# Side-chain replacements in a minibinder against a DinB family protein

The target is a DinB family protein from Chloroflexota.

Target sequence: MREGLLAAFDGLSDELMCEPSIDGWSVKDHLAHIALWDDIRASEVVRISAGHESAWRATGDQDAAYNALAYSLRRGFSLGQVRWELTTSRQRLIDAISSATPRGLDPSRYGEAGLRSSHEAAHAGWIARWRRERGI

Starting binder: SMIEELEKLAKKAKTIAELVHAIRVVVKMAKKQKKKGASHETIYKLQRLLNRLVDRLFEKIAEDAGLSDDDDDRRGGR

Folding the sequences together gives this model.
């Protein structure tokens, strides 16, 4: 999944990475969104491991509202910051898993954002389709 | 080589506990190699292995919990 995501935008110019033409999102926006959810997952692993309850037992409406707000706040990040966010959030997630307690590895303790499979394949697919349609 | 040994460990890991153990071993080695000033290529290979292990861990967790991918529209669309 992560390798597929990285391959999907490999070779794009900085200008194309920032062009907001994937239904209003740029590639940069997709990466910022993925980084956000890796950070949320990392925090959930730490929180649950520490003996607390999940913060992400949200409804679909709450998730949609959160994604919209986060998009509006993160769209102002530079491409350089988004690349840093993507790498750093993944490292935080890996470190959180590495340090997780048995409680933090129990899926029944999590809302949907926690210990779930990544959906980076869907974002990679939309980027790849956009590239094919543009011939880039 | 170190990479080959870690890849063997990763290949054997099937359960959540085994996948987390493999992640822990590779994290420890990646930190050690960074401290030693290991090549960019070595660090990159270790990071790729970690990303694959995390993917497999989440797939196993979802499989064991019976979680559906149908509800991923809110992340898959954004």
């Amino acid at each position: 999944m992560r390798e597929g995501l990285l391959a999907a935008f490999d070779g794009l110019s900085d200008e194309l990475m920032c062009e907001p033409s994937i239904d209003g999102w740029s590639v940069k926006d997709h990466l910022a969104h993925i980084a956000l959810w890796d950070d949320i997952r990392a925090s959930e692993v730490v929180r649950i491991s520490a003996g607390h309850e999940s913060a992400w037992r949200a409804t679909g409406d709450q998730d949609a509202a959160y994604n919209a707000l986060a998009y509006s706040l993160r769209r102002g990040f530079s491409l350089g910051q988004v690349r840093w966010e993507l790498t750093t959030s993944r490292q935080r997630l890996i470190d959180a898993i590495s340090s997780a307690t048995p409680r933090g590895l129990d899926p029944s303790r999590y809302g949907e954002a926690g210990l779930r499979s990544s959906h980076e394949a869907a974002h990679a697919g939309w980027i790849a389709r956009w590239r094919r349609e543009r011939g880039i | 080589s170190m990479i080959e040994e870690l890849e063997k460990l990763a290949k054997k890991a099937k359960t959540i506990a085994e996948l987390v153990h493999a992640i822990r071993v590779v994290v420890k080695m990646a930190k050690k190699q960074k401290k030693k000033g290991a090549s960019h290529e070595t660090i990159y290979k270790l990071q790729r292995l970690l990303n694959r292990l995390v993917d497999r861990l989440f797939e196993k967790i979802a499989e064991d919990a019976g979680l559906s991918d149908d509800d991923d529209d809110r992340r898959g669309g954004r």

All structures were computed, and every effect came from comparing predicted interfaces rather than from measurement.

## Q47N+I61V+R75Q

This mutant was predicted to be tolerated. In the binder's third helix, N47 remained peripheral, and V61 kept isoleucine's contacts with target P107 and L115. In the binder's tail, R75 had only grazed target N67, whereas Q75 hydrogen-bonded to target W25 and the backbone of target I22 and D23. These bonds brought no net gain, and the starting design remained the running best.

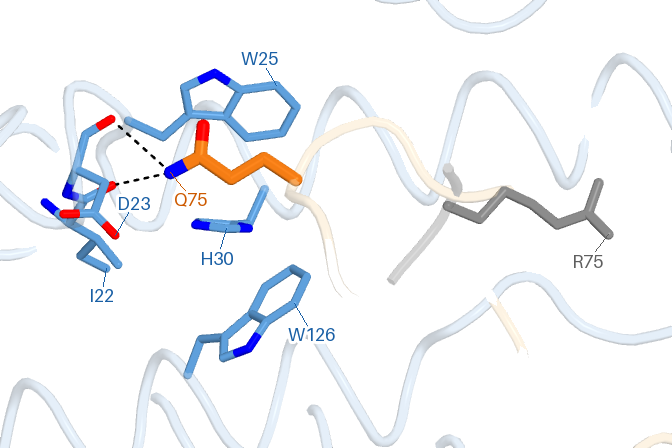
R75Q near target I22, D23 and W25, with the old side chain gray, the new one orange and target residues blue. Only one of the repeated predictions is pictured each time, with dashes for its possible hydrogen bonds; the description keeps to bonds found in a majority of the models.

## R24L+Q47L+D72L

These replacements were predicted to be severely damaging and were dropped. R24, in the binder's second helix, had hydrogen-bonded to the backbone of target S98 and A100. Leucine still lay against S98, but its side chain cannot donate hydrogen bonds. Since binder positions 47 and 72 had contributed little contact and now made none, the lost bonds were the likeliest cause.

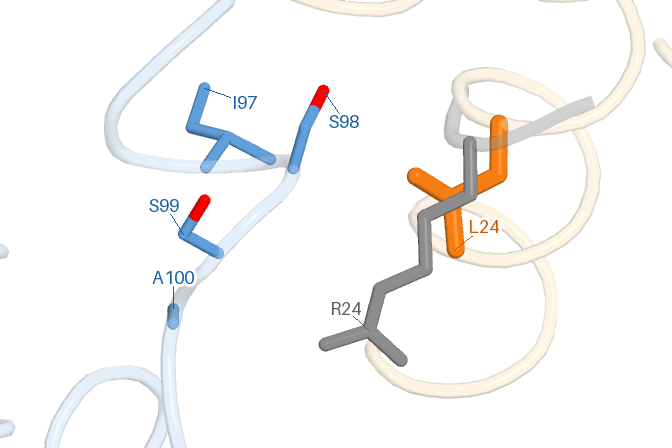
R24L beside target S98 and A100.

## K34T+R48K+R74Q

The model predicted this combination to be tolerated, leaving the running best unchanged. Binder positions 34 and 74 had no lasting contact before or after. In the third helix, K48 still touched target E3 but lost arginine's salt bridge, suggesting that this charge pair was dispensable.

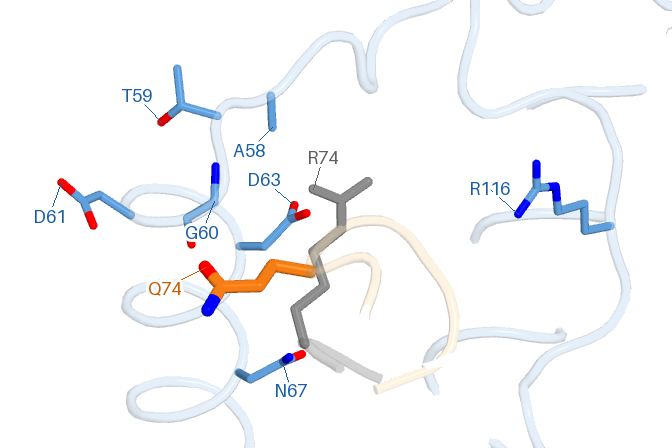
R74Q with target D63, N67 and R116.

## L67M+R74K

This pair of tail replacements was also predicted to be tolerated and was not kept. Binder M67 rested against target R116, which leucine had only brushed, while the previously free position 74 now skimmed target H119 and W126. Such modest additions on a probably flexible tail apparently counted for little.

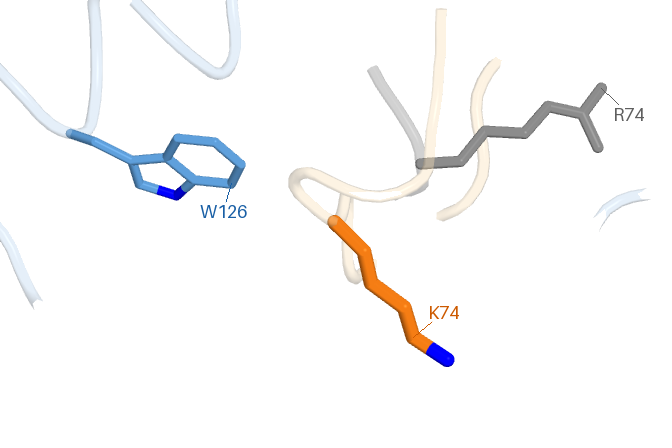
R74K near target W126.

## I16V+R75E+G76N

This mutant was predicted to be advantageous and became the running best. The contacts did not explain why. V16, in the binder's second helix, lost a faint contact with target L105. In the tail, E75 lost one with target N67, and N76 lightly touched target W126, which glycine had not. No single replacement could be credited.

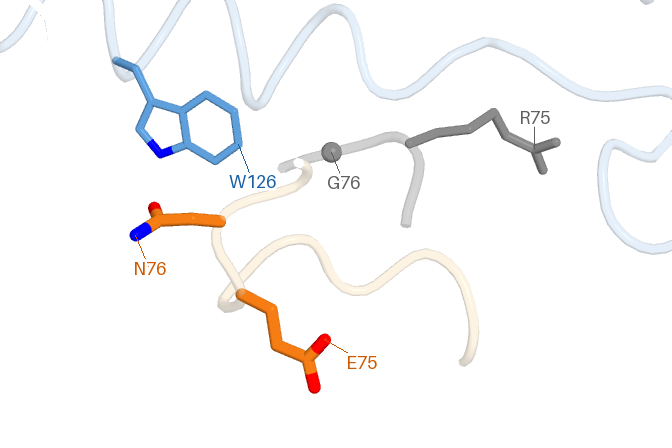
R75E and G76N near target W126.

## R24K+R48M+D55E

Together, these were predicted to be tolerated, and the running best stood. Binder K24 kept the hydrogen bond to the backbone of target S98, though not to A100. M48 exchanged the salt bridge with target E3 for packing against E3 and L6. In the same helix, the longer E55 stayed on target M1 but lost a bond to the target R2 backbone. Nonpolar contacts gained and lost elsewhere may have balanced out.

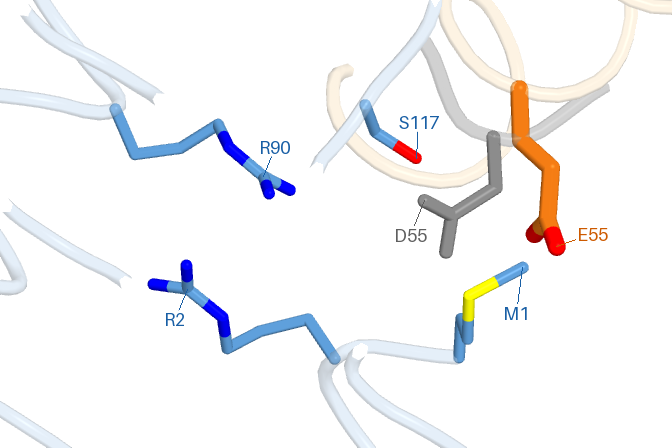
D55E beside target M1 and R2.

## R52I+D55I+F58D

The prediction for this third-helix mutant was strongly damaging, so it was discarded. Binder F58 had nestled among target L93, I97, L115, R116 and S117. Aspartate kept only the S117 contact from that set and formed a salt bridge with target R41, probably a poor exchange for an aromatic ring on a largely hydrophobic patch. However, binder I52 also lost the salt bridge to target E3, and I55 lost the bond to the target R2 backbone, so the blame could be shared.

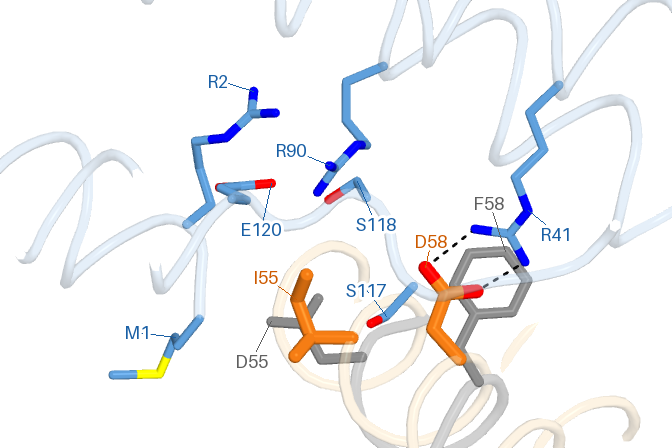
F58D and D55I with target M1, R2, R41 and S117.

## N51D+I61L

This pair was predicted to be advantageous and was carried forward as the running best. In the third helix, binder D51 kept asparagine's contact with target R2 and added a salt bridge to target R90, a natural fit for a carboxylate near arginines. L61 met target P107 and L115 just as isoleucine had.

The binder also settled differently: its V54 reached target L93, its R48 lost the salt bridge to target E3, and its D55 approached the similarly negative target E120. The new charge pair and leucine's shape could each have helped.

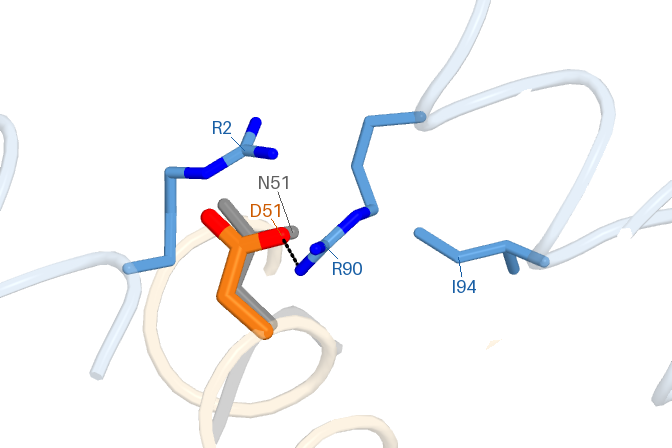
N51D beside target R2 and R90.

## L50N+L61M+R74Q

These replacements were predicted to be tolerated and were not adopted. Binder N50, though polar, kept leucine's contact with target I94, and position 74 stayed free. The flexible M61 retained target P107 and L115 and extended to L105 and Y110. Its wider reach may have been offset by the binder's lost contacts with target M1, R2 and E3.

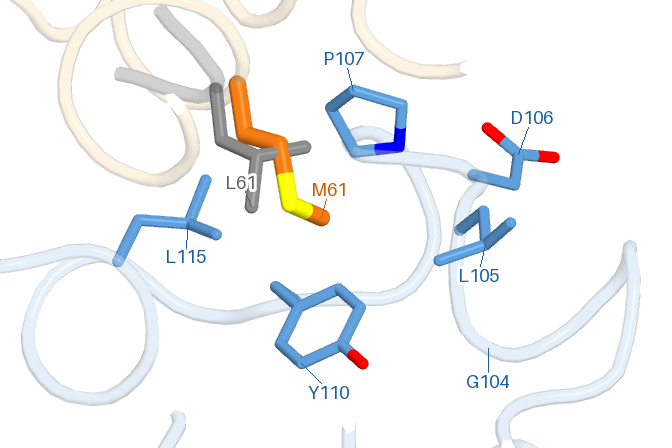
L61M among target L105, P107, Y110 and L115.

## L61V+D72E+G77A

This mutant was predicted to be damaging and was set aside. Binder V61 still touched target P107 and L115, but V54 no longer reached target L93. In the tail, A77 lost glycine's backbone hydrogen bond to target H33, and position 72 moved its faint contacts from target S118 and H119 to R116 and S117. Valine had earlier been tolerated in place of isoleucine, so leucine might fit better than either, although the tail replacements clouded the comparison.

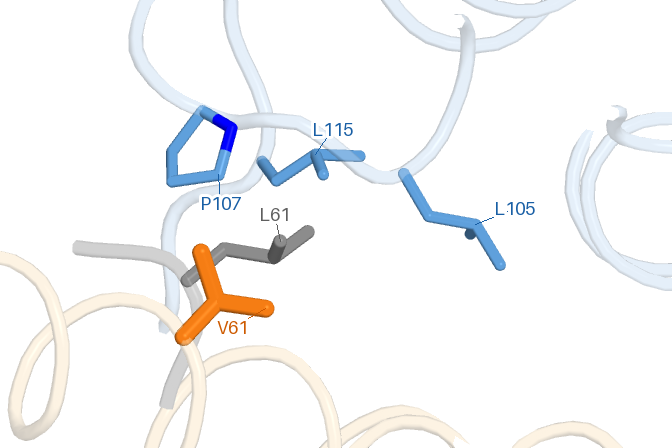
L61V beside target P107 and L115.

## S68W+G77L

Both bulkier tail residues together were predicted to be tolerated, and the running best stayed. Binder W68, like serine, found no stable partner. L77 preserved the backbone bond to target H33 and added contact with target W126. Glycine was therefore not required there, but the extra hydrophobic surface gave no clear benefit.

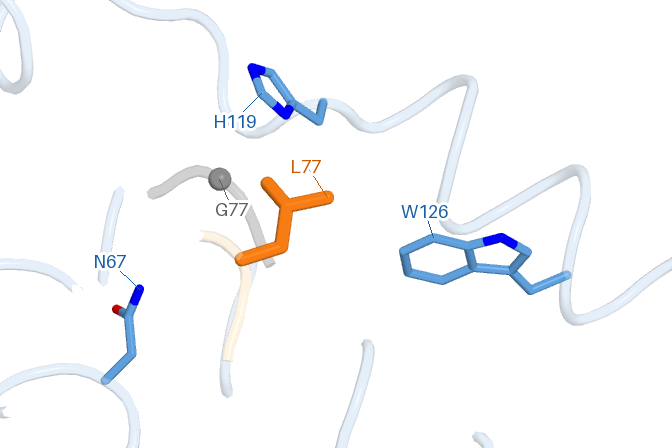
G77L near target H119 and W126.

## R24Q+R78T

The model rated this pair as tolerated, and it was not kept. Binder Q24 lost the bond to target A100 but still donated one to the target S98 backbone, showing that a neutral polar residue could serve. At the binder's C-terminus, R78 had lain against target W25 and bonded through its backbone to target H123. T78 merely brushed target H33, N67 and H119, suggesting that the terminal contacts were expendable.

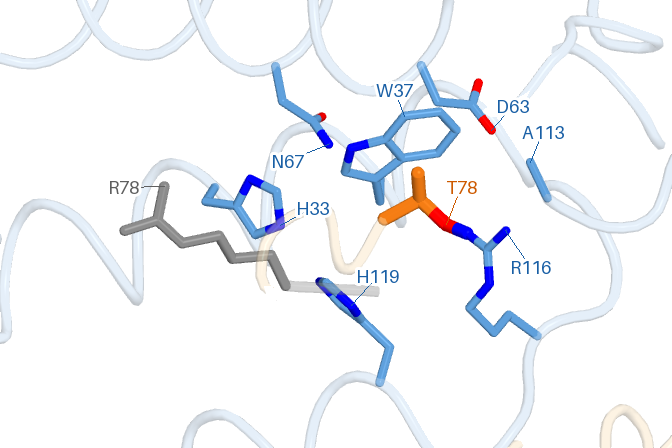
R78T near target H33, N67 and H119.

## R24K+L61I

These conservative replacements were predicted to be damaging and were rejected. Binder K24 touched target S98 but, unlike in the earlier lysine mutant, bonded to neither S98 nor A100. I61 kept target P107 and L115, yet binder V54 lost target L93, as it had when valine replaced L61. Branching next to the backbone, shared by isoleucine and valine, may seat this helix less well than leucine does. The missing hydrogen bonds could also explain the decline.

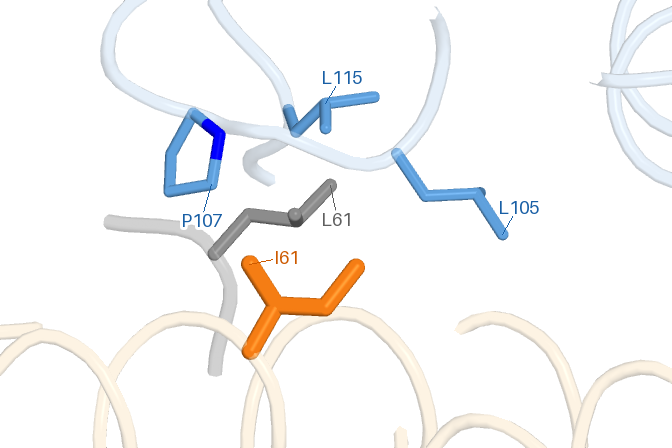
L61I beside target P107 and L115.

## R24H+L61F+R78Y

This mutant was predicted to be highly damaging, and the running best was retained. Binder H24 lost the bond to target A100 but hydrogen-bonded to both the backbone and side chain of target S98. F61 added target L105, D106 and Y110 to leucine's partners, while Y78 lost target W25 and only grazed H123. The contacts offered no clear cause. A rigid ring at 61 might fit poorly where flexible methionine had been accepted, but this was not isolated.

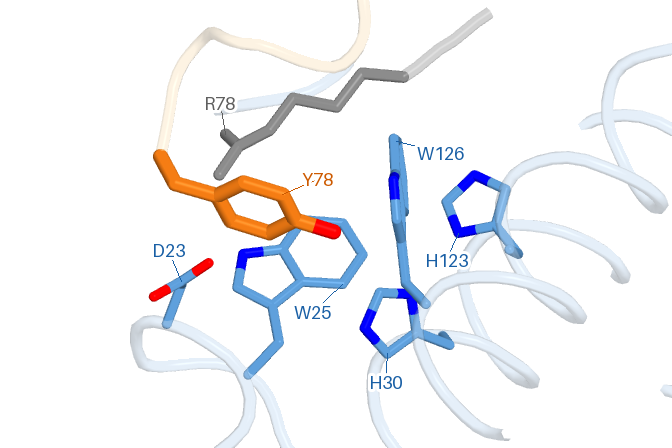
R78Y near target W25, H123 and W126.

## R48M+A62S+D73E

This combination was predicted to be tolerated and was not carried forward. Binder R48 had been touching target E3 and L6 without a salt bridge, so methionine, which kept E3, had little to lose. Binder S62, like alanine, only skirted target L115, now brushing R116 too. In the tail, E73 gave up a faint contact with target W126.

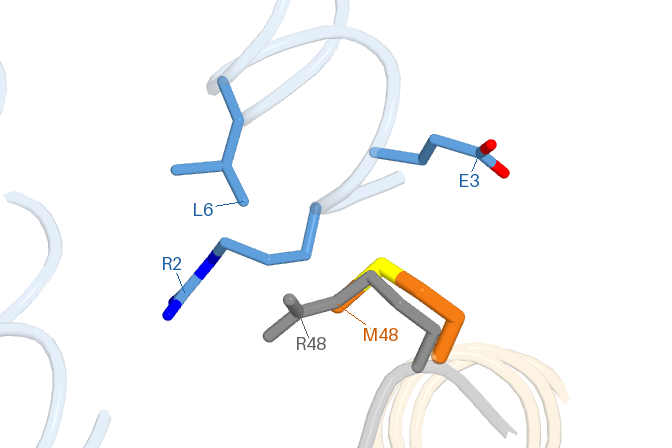
R48M beside target E3 and L6.

## R52I+E59K+R74G

Despite altering charge at each position, this mutant was predicted to be tolerated; the running best remained. Binder I52 lost the salt bridge to target E3, K59 left target M1 and only grazed S117, and G74 stayed unengaged. Binder D55 also lost its bond to the target R2 backbone. Since these losses were bearable here, F58D became the likelier cause of the large decline with R52I+D55I+F58D.

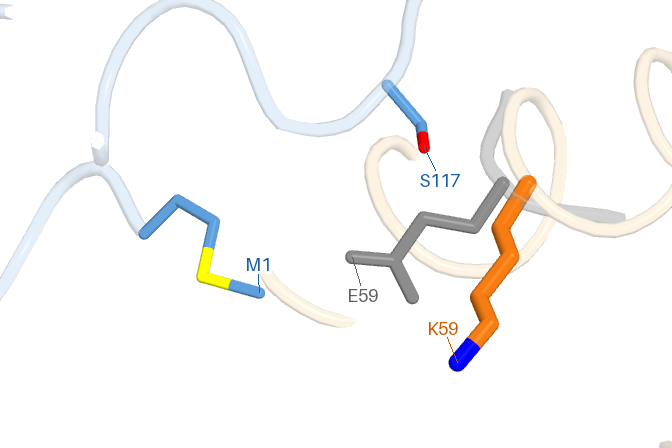
E59K near target M1 and S117.

## G77Q+R78V

These terminal replacements were predicted to be tolerated and were not adopted. Binder Q77 traded glycine's backbone bond to target H33 for hydrogen bonds to target H119 and H123, and also lay against W126. V78 lost arginine's contacts with target W25 and H123. The tail again changed partners with no net effect.

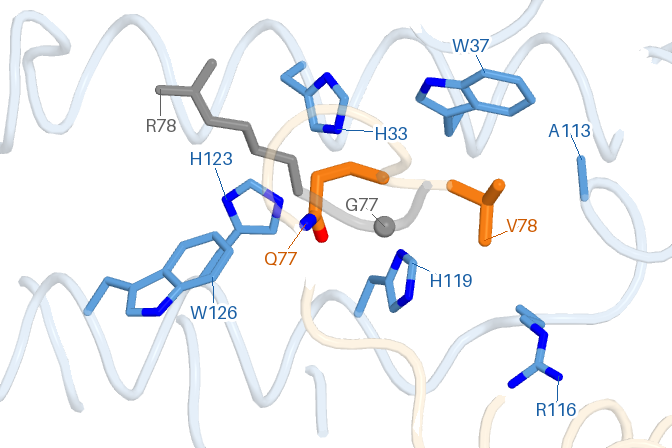
G77Q and R78V with target H33, H119, H123 and W126.

## The overall best design

The best design carried I16V+R75E+G76N and N51D+I61L. It was predicted to improve on the starting binder, and its interface was modelled with confidence.

Final binder: SMIEELEKLAKKAKTVAELVHAIRVVVKMAKKQKKKGASHETIYKLQRLLDRLVDRLFEKLAEDAGLSDDDDDRENGR

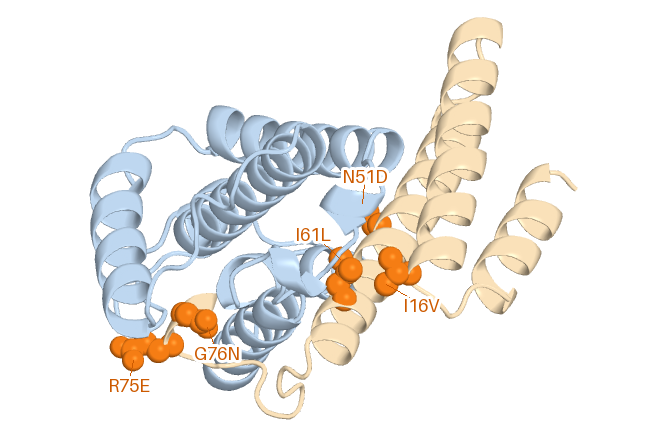
The final complex, with the target pale blue, the binder pale orange and side chains that differ from the start as orange spheres.

## What this target wants from a binder

The predictions favored a hydrophobic helical face. Binder I23, V54, L57 and F58 gathered around target I97, with F58 also reaching L93 and L115, while binder V20 covered target L105. Position 58 appeared to need a large nonpolar side chain, though aspartate was the only alternative tried. At binder position 61, against target P107 and L115, leucine was favored and methionine tolerated.

Around this core, the predictions favored aspartate at binder position 51, facing target R90, and a hydrogen-bond donor at 24, facing the target S98 backbone. Arginine also reached target A100 and glutamine sufficed, but lysine was inconsistent and histidine appeared only in a strongly damaging mutant. Salt bridges to target E3 seemed optional, and added tail contacts did not reliably help.

The modelled results argued against charge at binder position 58, leucine at 24, and exchanging L61 for valine, isoleucine or phenylalanine. Because every mutant combined replacements, these preferences remained inferences about predicted binding.